Review of a minibinder against bacterial tRNA-specific adenosine deaminase

A phenylalanine stands out at this site on bacterial tRNA-specific adenosine deaminase, its ring set in a helical surface of leucines, methionine and charged side chains. The structures and binding effects described here may be plausible, but all are predictions and none is a measurement.

Target sequence: MTDSEKYMKEALLEAEKAFSAGEVPIGAVMVRDGEIIARGHNLRNSAKNPLRHAEIDVINEAAGIVGDWRLEDCTLYVTVEPCPMCAGAIVQARIPKVVFGTRNTKAGCAGSILDLLNEPRFNHQVAVEEGILQEECGQMMRLFFKRFRKNNAPLLTEE

Starting binder sequence: DEEMLRNGIRYLRDNYGMDFSEEQTDSPLFVPIIKVLAQARRTGDPEALKDAVEAAKEFKKLQ

Modelled complex:
Amino acid sequence: MTDSEKYMKEALLEAEKAFSAGEVPIGAVMVRDGEIIARGHNLRNSAKNPLRHAEIDVINEAAGIVGDWRLEDCTLYVTVEPCPMCAGAIVQARIPKVVFGTRNTKAGCAGSILDLLNEPRFNHQVAVEEGILQEECGQMMRLFFKRFRKNNAPLLTEE
Amino acid sequence: DEEMLRNGIRYLRDNYGMDFSEEQTDSPLFVPIIKVLAQARRTGDPEALKDAVEAAKEFKKLQ
């Protein structure tokens, strides 16, 4: 198992927590110097807050741990391609690298709808590695959709 | 929840010949798959059950 696969598996463990809580199962971890310094998962419905995406919570926690808004020595692992809000937050935090599992064809801004991570007119660009544990990340999302189609009706939200 | 996991494992083994390694049971997908299976079995919906078993088969192929 590669390091990228190891850390994406940890992000998937966060996604499982969201799944169990009835949230869209997106998880993330932040890695610095070979160590996970922050982890989180989607909490939008539970917290009644549209900003409570996995990436945002992880960036907030990581900034507190690092003691700086600049996360220049960090790599963010997230199970699903970042949305516009989260892609913007990644650029603002000066994160040098993002690794994601599966694409978000409806709202993804790391290559699907737009590419905010490599906009040359921004003052920061982000290295992207995609497709890490892609099938597992995609299956987690598909399991969530099937669960709520048949028996349980928390609102499914994009991302 | 331990009972649900045991029942799901037994069901898939006995009816579909699926055995799971420790690495597979440690996967973040394992508990969600068994939860979906358990829900499908409780409702008795044959389409939901087919979907749950297909998800378990897909999971086995990833390992």
């Amino acid at each position: 198992m590669t390091d990228s696969e190891k850390y994406m598996k940890e992000a998937l463990l966060e996604a499982e927590k969201a799944f169990s809580a009835g949230e869209v199962p997106i998880g993330a971890v932040m890695v610095r110097d070979g160590e996970i310094i922050a982890r989180g998962h989607n909490l939008r419905n539970s917290a009644k807050n549209p900003l409570r995406h996995a990436e945002i919570d992880v960036i907030n926690e990581a900034a507190g741990i690092v003691g700086d808004w600049r996360l220049e020595d960090c790599t963010l692992y997230v199970t699903v391609e970042p949305c516009p809000m989260c892609a913007g937050a990644i650029v603002q935090a000066r994160i040098p690298k993002v690794v994601f599992g599966t694409r978000n064809t409806k709202a993804g801004c790391a290559g699907s709808i737009l590419d905010l991570l490599n906009e040359p007119r921004f003052n920061h660009q982000v290295a992207v590695e995609e497709g890490i544990l892609q099938e597992e990340c995609g299956q987690m999302m598909r399991l969530f959709f099937k669960r709520f189609r048949k028996n349980n009706a928390p609102l499914l939200t994009e991302e | 929840d331990e009972e649900m996991l045991r029942n799901g494992i037994r069901y898939l083994r006995d009816n579909y010949g699926m055995d799971f390694s420790e690495e597979q049971t440690d996967s973040p997908l394992f508990v969600p798959i068994i939860k979906v299976l358990a829900q499908a079995r409780r409702t008795g919906d044959p389409e939901a059950l087919k979907d749950a078993v297909e998800a378990a088969k897909e999971f086995k192929k990833l390992q």

At the start, the binder's third helix lays Pro32 against that phenylalanine, target Phe19, with binder Pro28 and Leu29 on the neighbouring surface. Its fourth helix lies along target Glu135, Glu136 and Gln139. Each variant is made from the best design so far, called the template, and compared with it. All mutations are in the binder.

1. Pro28 to Phe is predicted to be deleterious. In the template, this proline near the start of the third helix rests on target Lys9, Leu12 and Leu13. The variant has no reliable modelled pose. Phenylalanine is also nonpolar, so the likely cause is its bulk or the loss of proline's backbone rigidity.

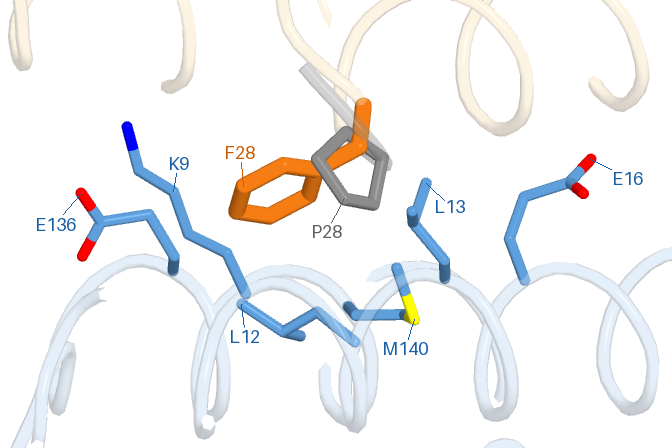
Pro28 to Phe near target Lys9, Leu12 and Leu13, with the old side chain gray, the new one orange and target residues blue. The close-ups each come from a single predicted structure, whose polar contacts are dashed; a bond that most other predictions lack is treated as absent in the text.

2. Leu29 to Tyr is predicted to be strongly deleterious. Leucine reaches from the third helix to target Glu136, Gln139 and Met140, and with tyrosine the binder cannot be placed with confidence. A long, rigid ring probably fits this space less well than a branched aliphatic chain.

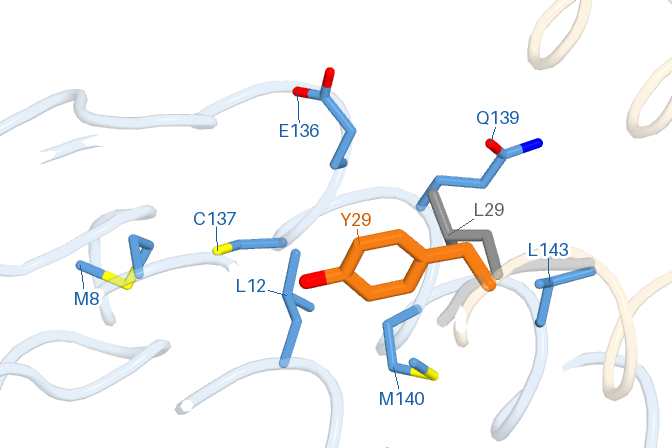
Leu29 to Tyr, overlaid on the template's pose, with target Glu136, Gln139 and Met140.

3. Ala48 to Gly is predicted to be beneficial, and this variant becomes the template. The fourth-helix position only grazes the target, at Lys150 before and Arg147 after. Elsewhere, binder Val31 gains contact with target Glu16, and binder Val36 with target Phe19 and Leu143. Binder Ile33 eases off Leu143, and binder Glu58 no longer sits near the like charge of target Glu135. Removing the methyl group may let the helices settle differently on the site.

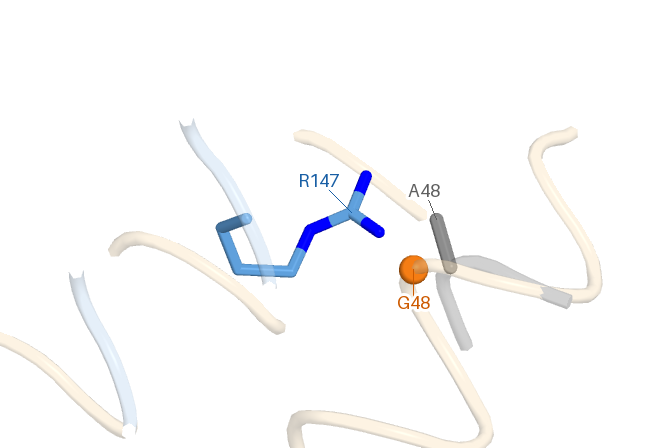
Ala48 to Gly beside target Arg147, with the old binder overlaid on the new pose.

4. Together, Pro32 to Asp and Ile33 to Gln are predicted to be strongly deleterious. The proline lies against target Glu16, Phe19 and Met140, while the isoleucine just brushes target Leu143. No dependable pose emerges for the variant. Aspartate would bring a negative charge to a partly nonpolar patch beside Glu16, a plausible cost, though neither mutation is tested alone.

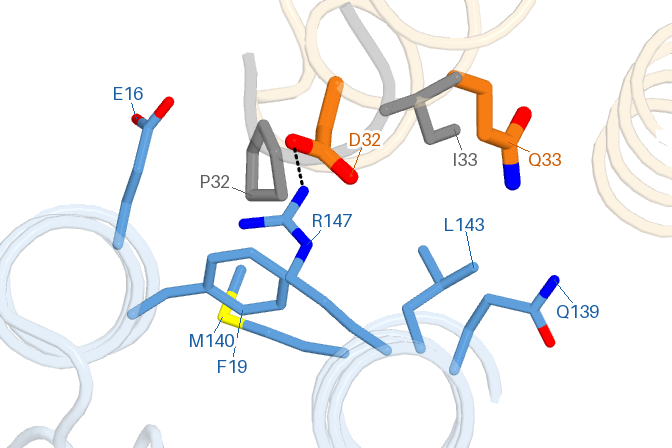
Pro32 to Asp and Ile33 to Gln among target Glu16, Phe19, Met140 and Leu143.

5. For Asp26 to Glu, Pro28 to Gln and Asp45 to Pro, the predicted effect is strongly deleterious. In the template, Asp26 on the second helix lightly touches target Lys9, Pro28 covers target Leu12 and Leu13, and loop residue Asp45 forms a salt bridge with target Arg147. The variant's placement is uncertain. A polar group on the leucines and the removal of the loop's charge could both contribute.

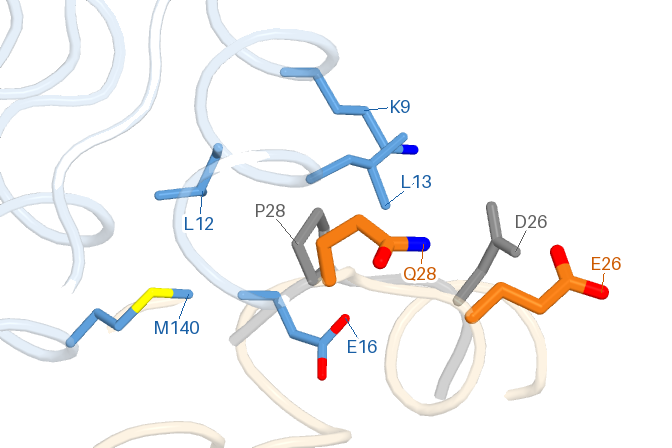
Pro28 to Gln and Asp26 to Glu, overlaid on the template's pose, near target Lys9, Leu12 and Leu13.

6. Val31 to His is predicted to be neutral, so the template keeps valine. Both side chains lean from the third helix onto target Glu16, and histidine adds a hydrogen bond to it. That bond may only repay the cost of taking the polar groups away from water.

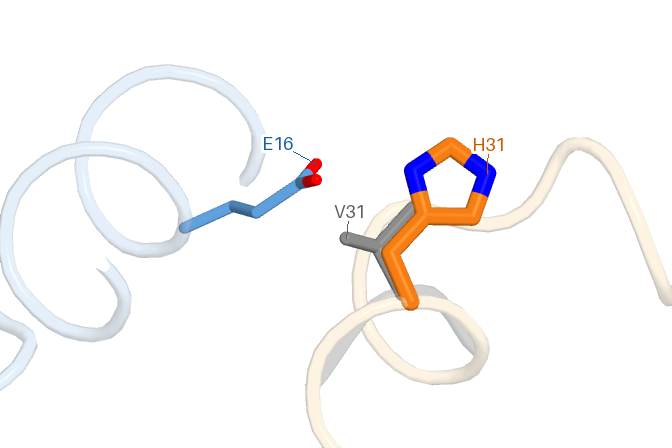
Val31 to His next to target Glu16.

7. Combining Ile33 to Tyr with Asp51 to Trp is predicted to be strongly deleterious. Tyrosine makes more contact than isoleucine, hydrogen bonding to target Gln139 and resting on target Leu143. Tryptophan, on the fourth helix, meets target Leu143 and Lys146 but gives up aspartate's salt bridge to target Arg147. Binder Asp45 loses its bridge to Arg147 too, and binder Val36 and Ala55 leave target Phe19 and Leu143, respectively. These losses appear to outweigh the gains, which include binder Gln39 touching target Asn151.

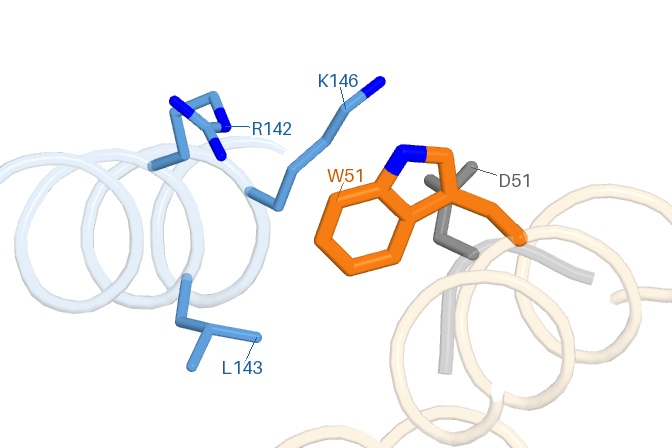
Asp51 to Trp near target Arg142, Leu143 and Lys146, with the old binder overlaid on the new pose.

8. Lys35 to Arg, Glu58 to Asp and Gln63 to Ala are predicted to be beneficial as a set, and all enter the template. On the third helix, arginine keeps lysine's hydrogen bond to target Ser20 but lacks its salt bridge to target Glu16. On the fourth, the shorter Asp58 gives up a salt bridge to target Arg142 and a hydrogen bond to target Gln139. Binder position 63 has no lasting contact in either form. The contacts do not explain the gain.

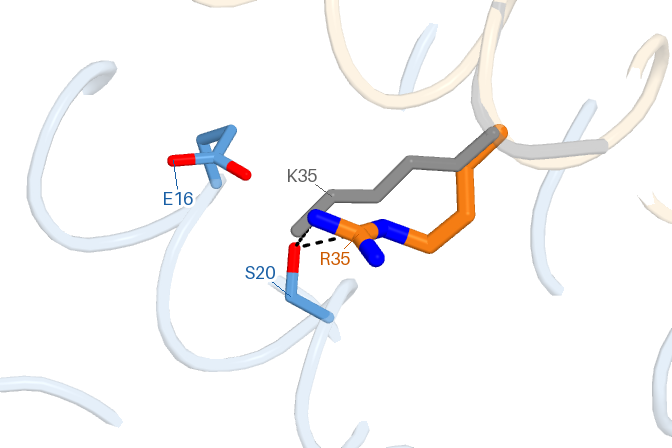
Lys35 to Arg beside target Glu16 and Ser20.

9. A variant with Asp26 to Pro, Arg35 to Met and Val36 to Ile is predicted to be strongly deleterious. Proline loses the light touch on target Lys9, and methionine lies on target Ser20 without arginine's hydrogen bond. Isoleucine keeps valine's partners, target Phe19, Leu143 and Arg147. Binder Pro28 also parts from Lys9, and binder Asp51 loses its bridge to Arg147. The lost polar pairings may matter, but no single mutation can be blamed.

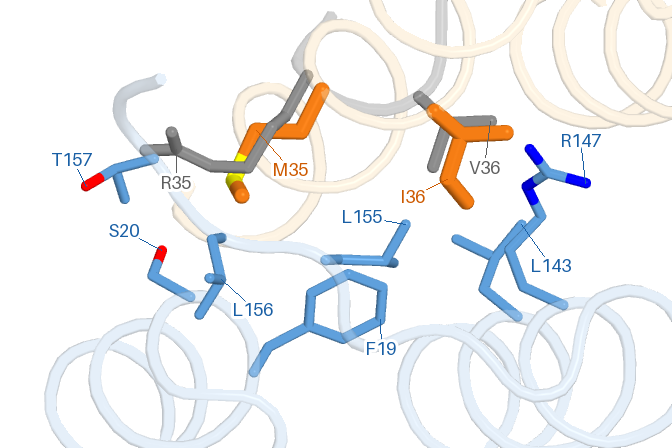
Val36 to Ile and Arg35 to Met with target Phe19, Ser20, Leu143 and Arg147.

10. The prediction for Leu29 to His is strongly deleterious. Leucine's fit against target Glu136, Gln139 and Met140 gives way to a complex with no trustworthy pose. As with tyrosine, a flat ring bearing polar atoms seems a poor substitute next to the methionine.

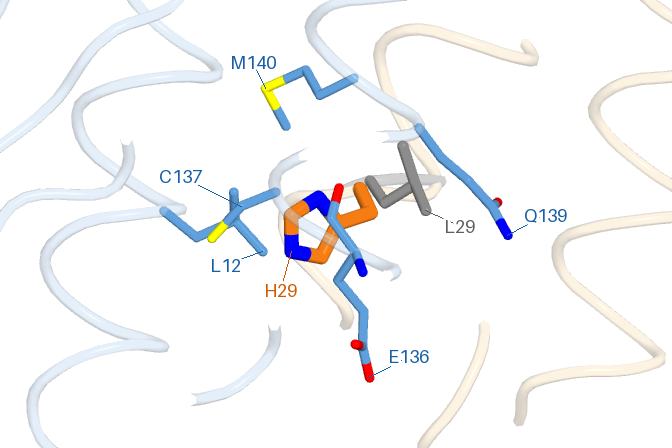
Leu29 to His, overlaid on the template's pose, among target Glu136, Gln139 and Met140.

11. Asp26 to Leu with Pro32 to Trp is predicted to be strongly deleterious. The first mutation removes a charge near target Lys9, and the second puts a very large ring where proline meets target Glu16, Phe19 and Met140. The binder finds no convincing position. Crowding by tryptophan is a reasonable guess, though the pair does not isolate it.

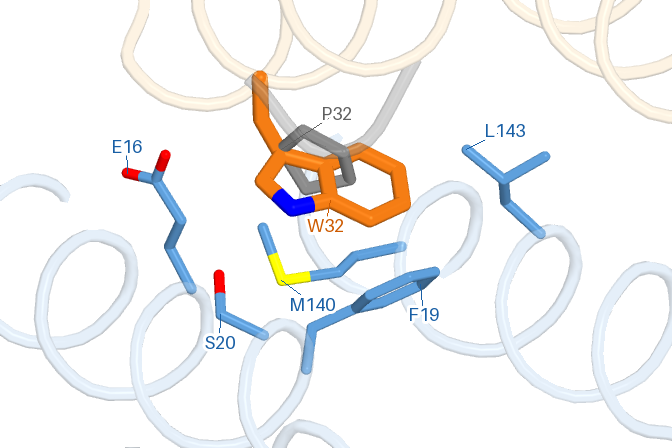
Pro32 to Trp near target Glu16, Phe19 and Met140.

12. Val31 to Ile, Glu47 to Arg and Phe59 to Leu are jointly predicted to be deleterious. Isoleucine touches target Glu16 as valine does. On the fourth helix, Leu59 loses a faint contact with target Gln139, while Arg47 replaces an acid skirting target Arg147 and Lys150 with a positive charge close to target Arg149. The bridge from binder Asp51 to Arg147 also goes. A poorer charge match with this basic stretch is a likely contributor.

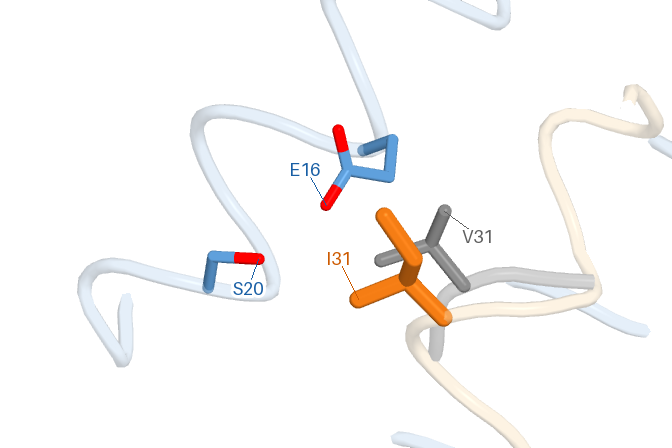
Val31 to Ile beside target Glu16 and Ser20.

13. Pairing Leu29 to Ser with Ala55 to Val is predicted to be deleterious. Serine hydrogen bonds to the backbone of target Glu136 but no longer reaches target Gln139 or Met140. Valine, on the fourth helix, keeps alanine's contact with target Leu143 and adds Gln139. Binder Phe59 also meets Gln139, and binder Arg35 pairs with target Glu16. These additions apparently fail to replace leucine's nonpolar packing.

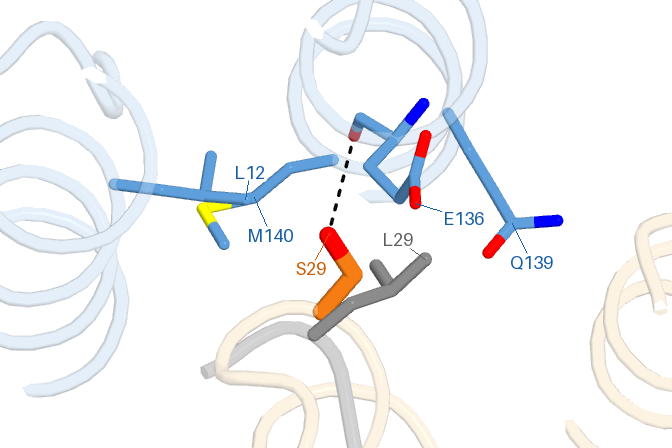
Leu29 to Ser with target Leu12, Glu136, Gln139 and Met140.

14. Asp19 to Glu with Pro32 to Ala is predicted to be beneficial, and both join the template. Binder position 19 lies in a loop and has no persistent target contact either way. Alanine keeps proline's contact with target Phe19 but not those with target Glu16 and Met140. Meanwhile, binder Arg35 trades its hydrogen bond to target Ser20 for a salt bridge to Glu16. Alanine stays small and restores a backbone amide hydrogen, which may favor the helix, but its share of the gain is not isolated.

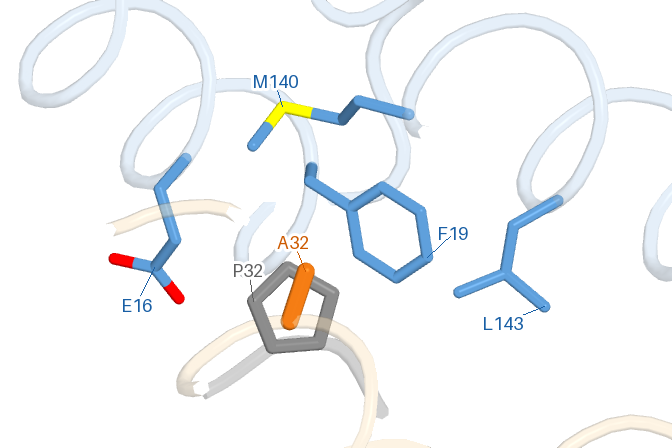
Pro32 to Ala among target Glu16, Phe19, Met140 and Leu143.

15. Ala32 to Trp is predicted to be strongly deleterious. Alanine sits directly on target Phe19, and with tryptophan the modelled complex becomes unreliable. Here the mutation acts alone, supporting the inference that the third helix runs too close to the target to admit a large ring at this position.

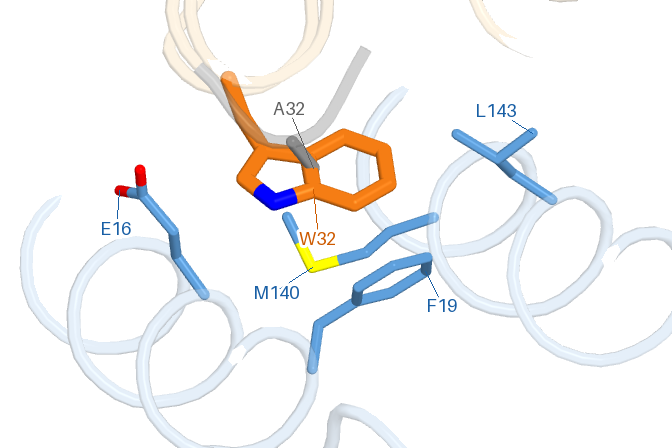
Ala32 to Trp near target Glu16, Phe19, Met140 and Leu143.

16. With Asp26 to Asn, Leu29 to Phe and Ala63 to Gln, the predicted effect is strongly deleterious. In this template Asp26 forms a salt bridge with target Lys9, which uncharged asparagine only skims. Phenylalanine stays on target Gln139 and Met140 but exchanges target Glu136 for Leu143. Binder Leu62 also leaves Glu136, as binder Ser27 and Phe59 engage it, and binder position 63 remains free. The lost charge pair and the rearrangement around the ring could each contribute.

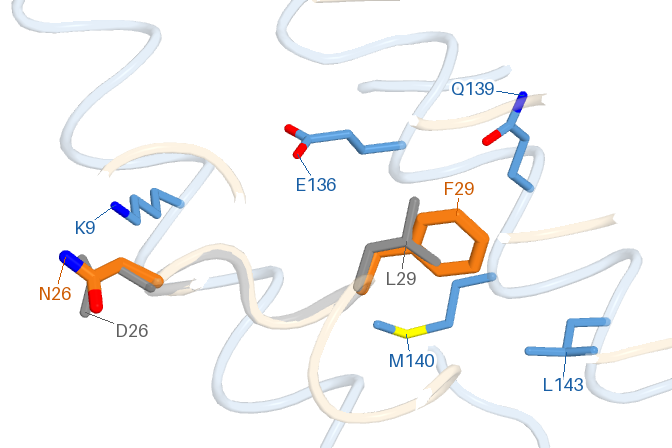
Leu29 to Phe and Asp26 to Asn with target Lys9, Glu136, Gln139, Met140 and Leu143.

The best design overall is variant 14, which carries Asp19 to Glu, Pro32 to Ala, Lys35 to Arg, Ala48 to Gly, Glu58 to Asp and Gln63 to Ala. Together these are predicted to be strongly beneficial relative to the start, and the interface is modelled with confidence.

Final binder sequence: DEEMLRNGIRYLRDNYGMEFSEEQTDSPLFVAIIRVLAQARRTGDPEGLKDAVEAAKDFKKLA

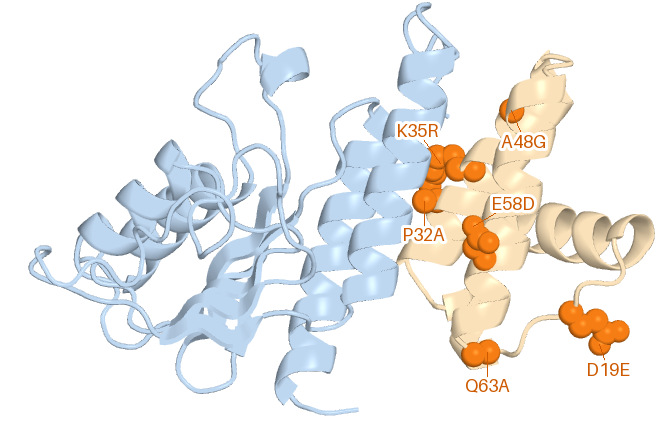
The final complex, with the target pale blue, the binder pale orange and side chains that differ from the start as orange spheres.

For this target, the predictions favor compact nonpolar side chains along the binder's third helix: Pro28 on target Leu12 and Leu13, Leu29 against target Met140, Ala32 on target Phe19, and Val36 across Phe19 and target Leu143. Binder Ala55 and Leu62 extend the packing from the fourth helix, where glycine is preferred to alanine at position 48. Binder position 31 accepts either valine or histidine.

Around this core, the favored design answers the target's charges. Binder Asp26 pairs with target Lys9, binder Arg35 with target Glu16, binder Glu54 with target Lys146, and binder Asp45 and Asp51 with target Arg147. The predictions disfavor aromatic rings at binder positions 28, 29 and 32, as well as combinations that make those positions polar or break the salt bridges to Arg147. New contacts elsewhere are not expected to make up for such losses.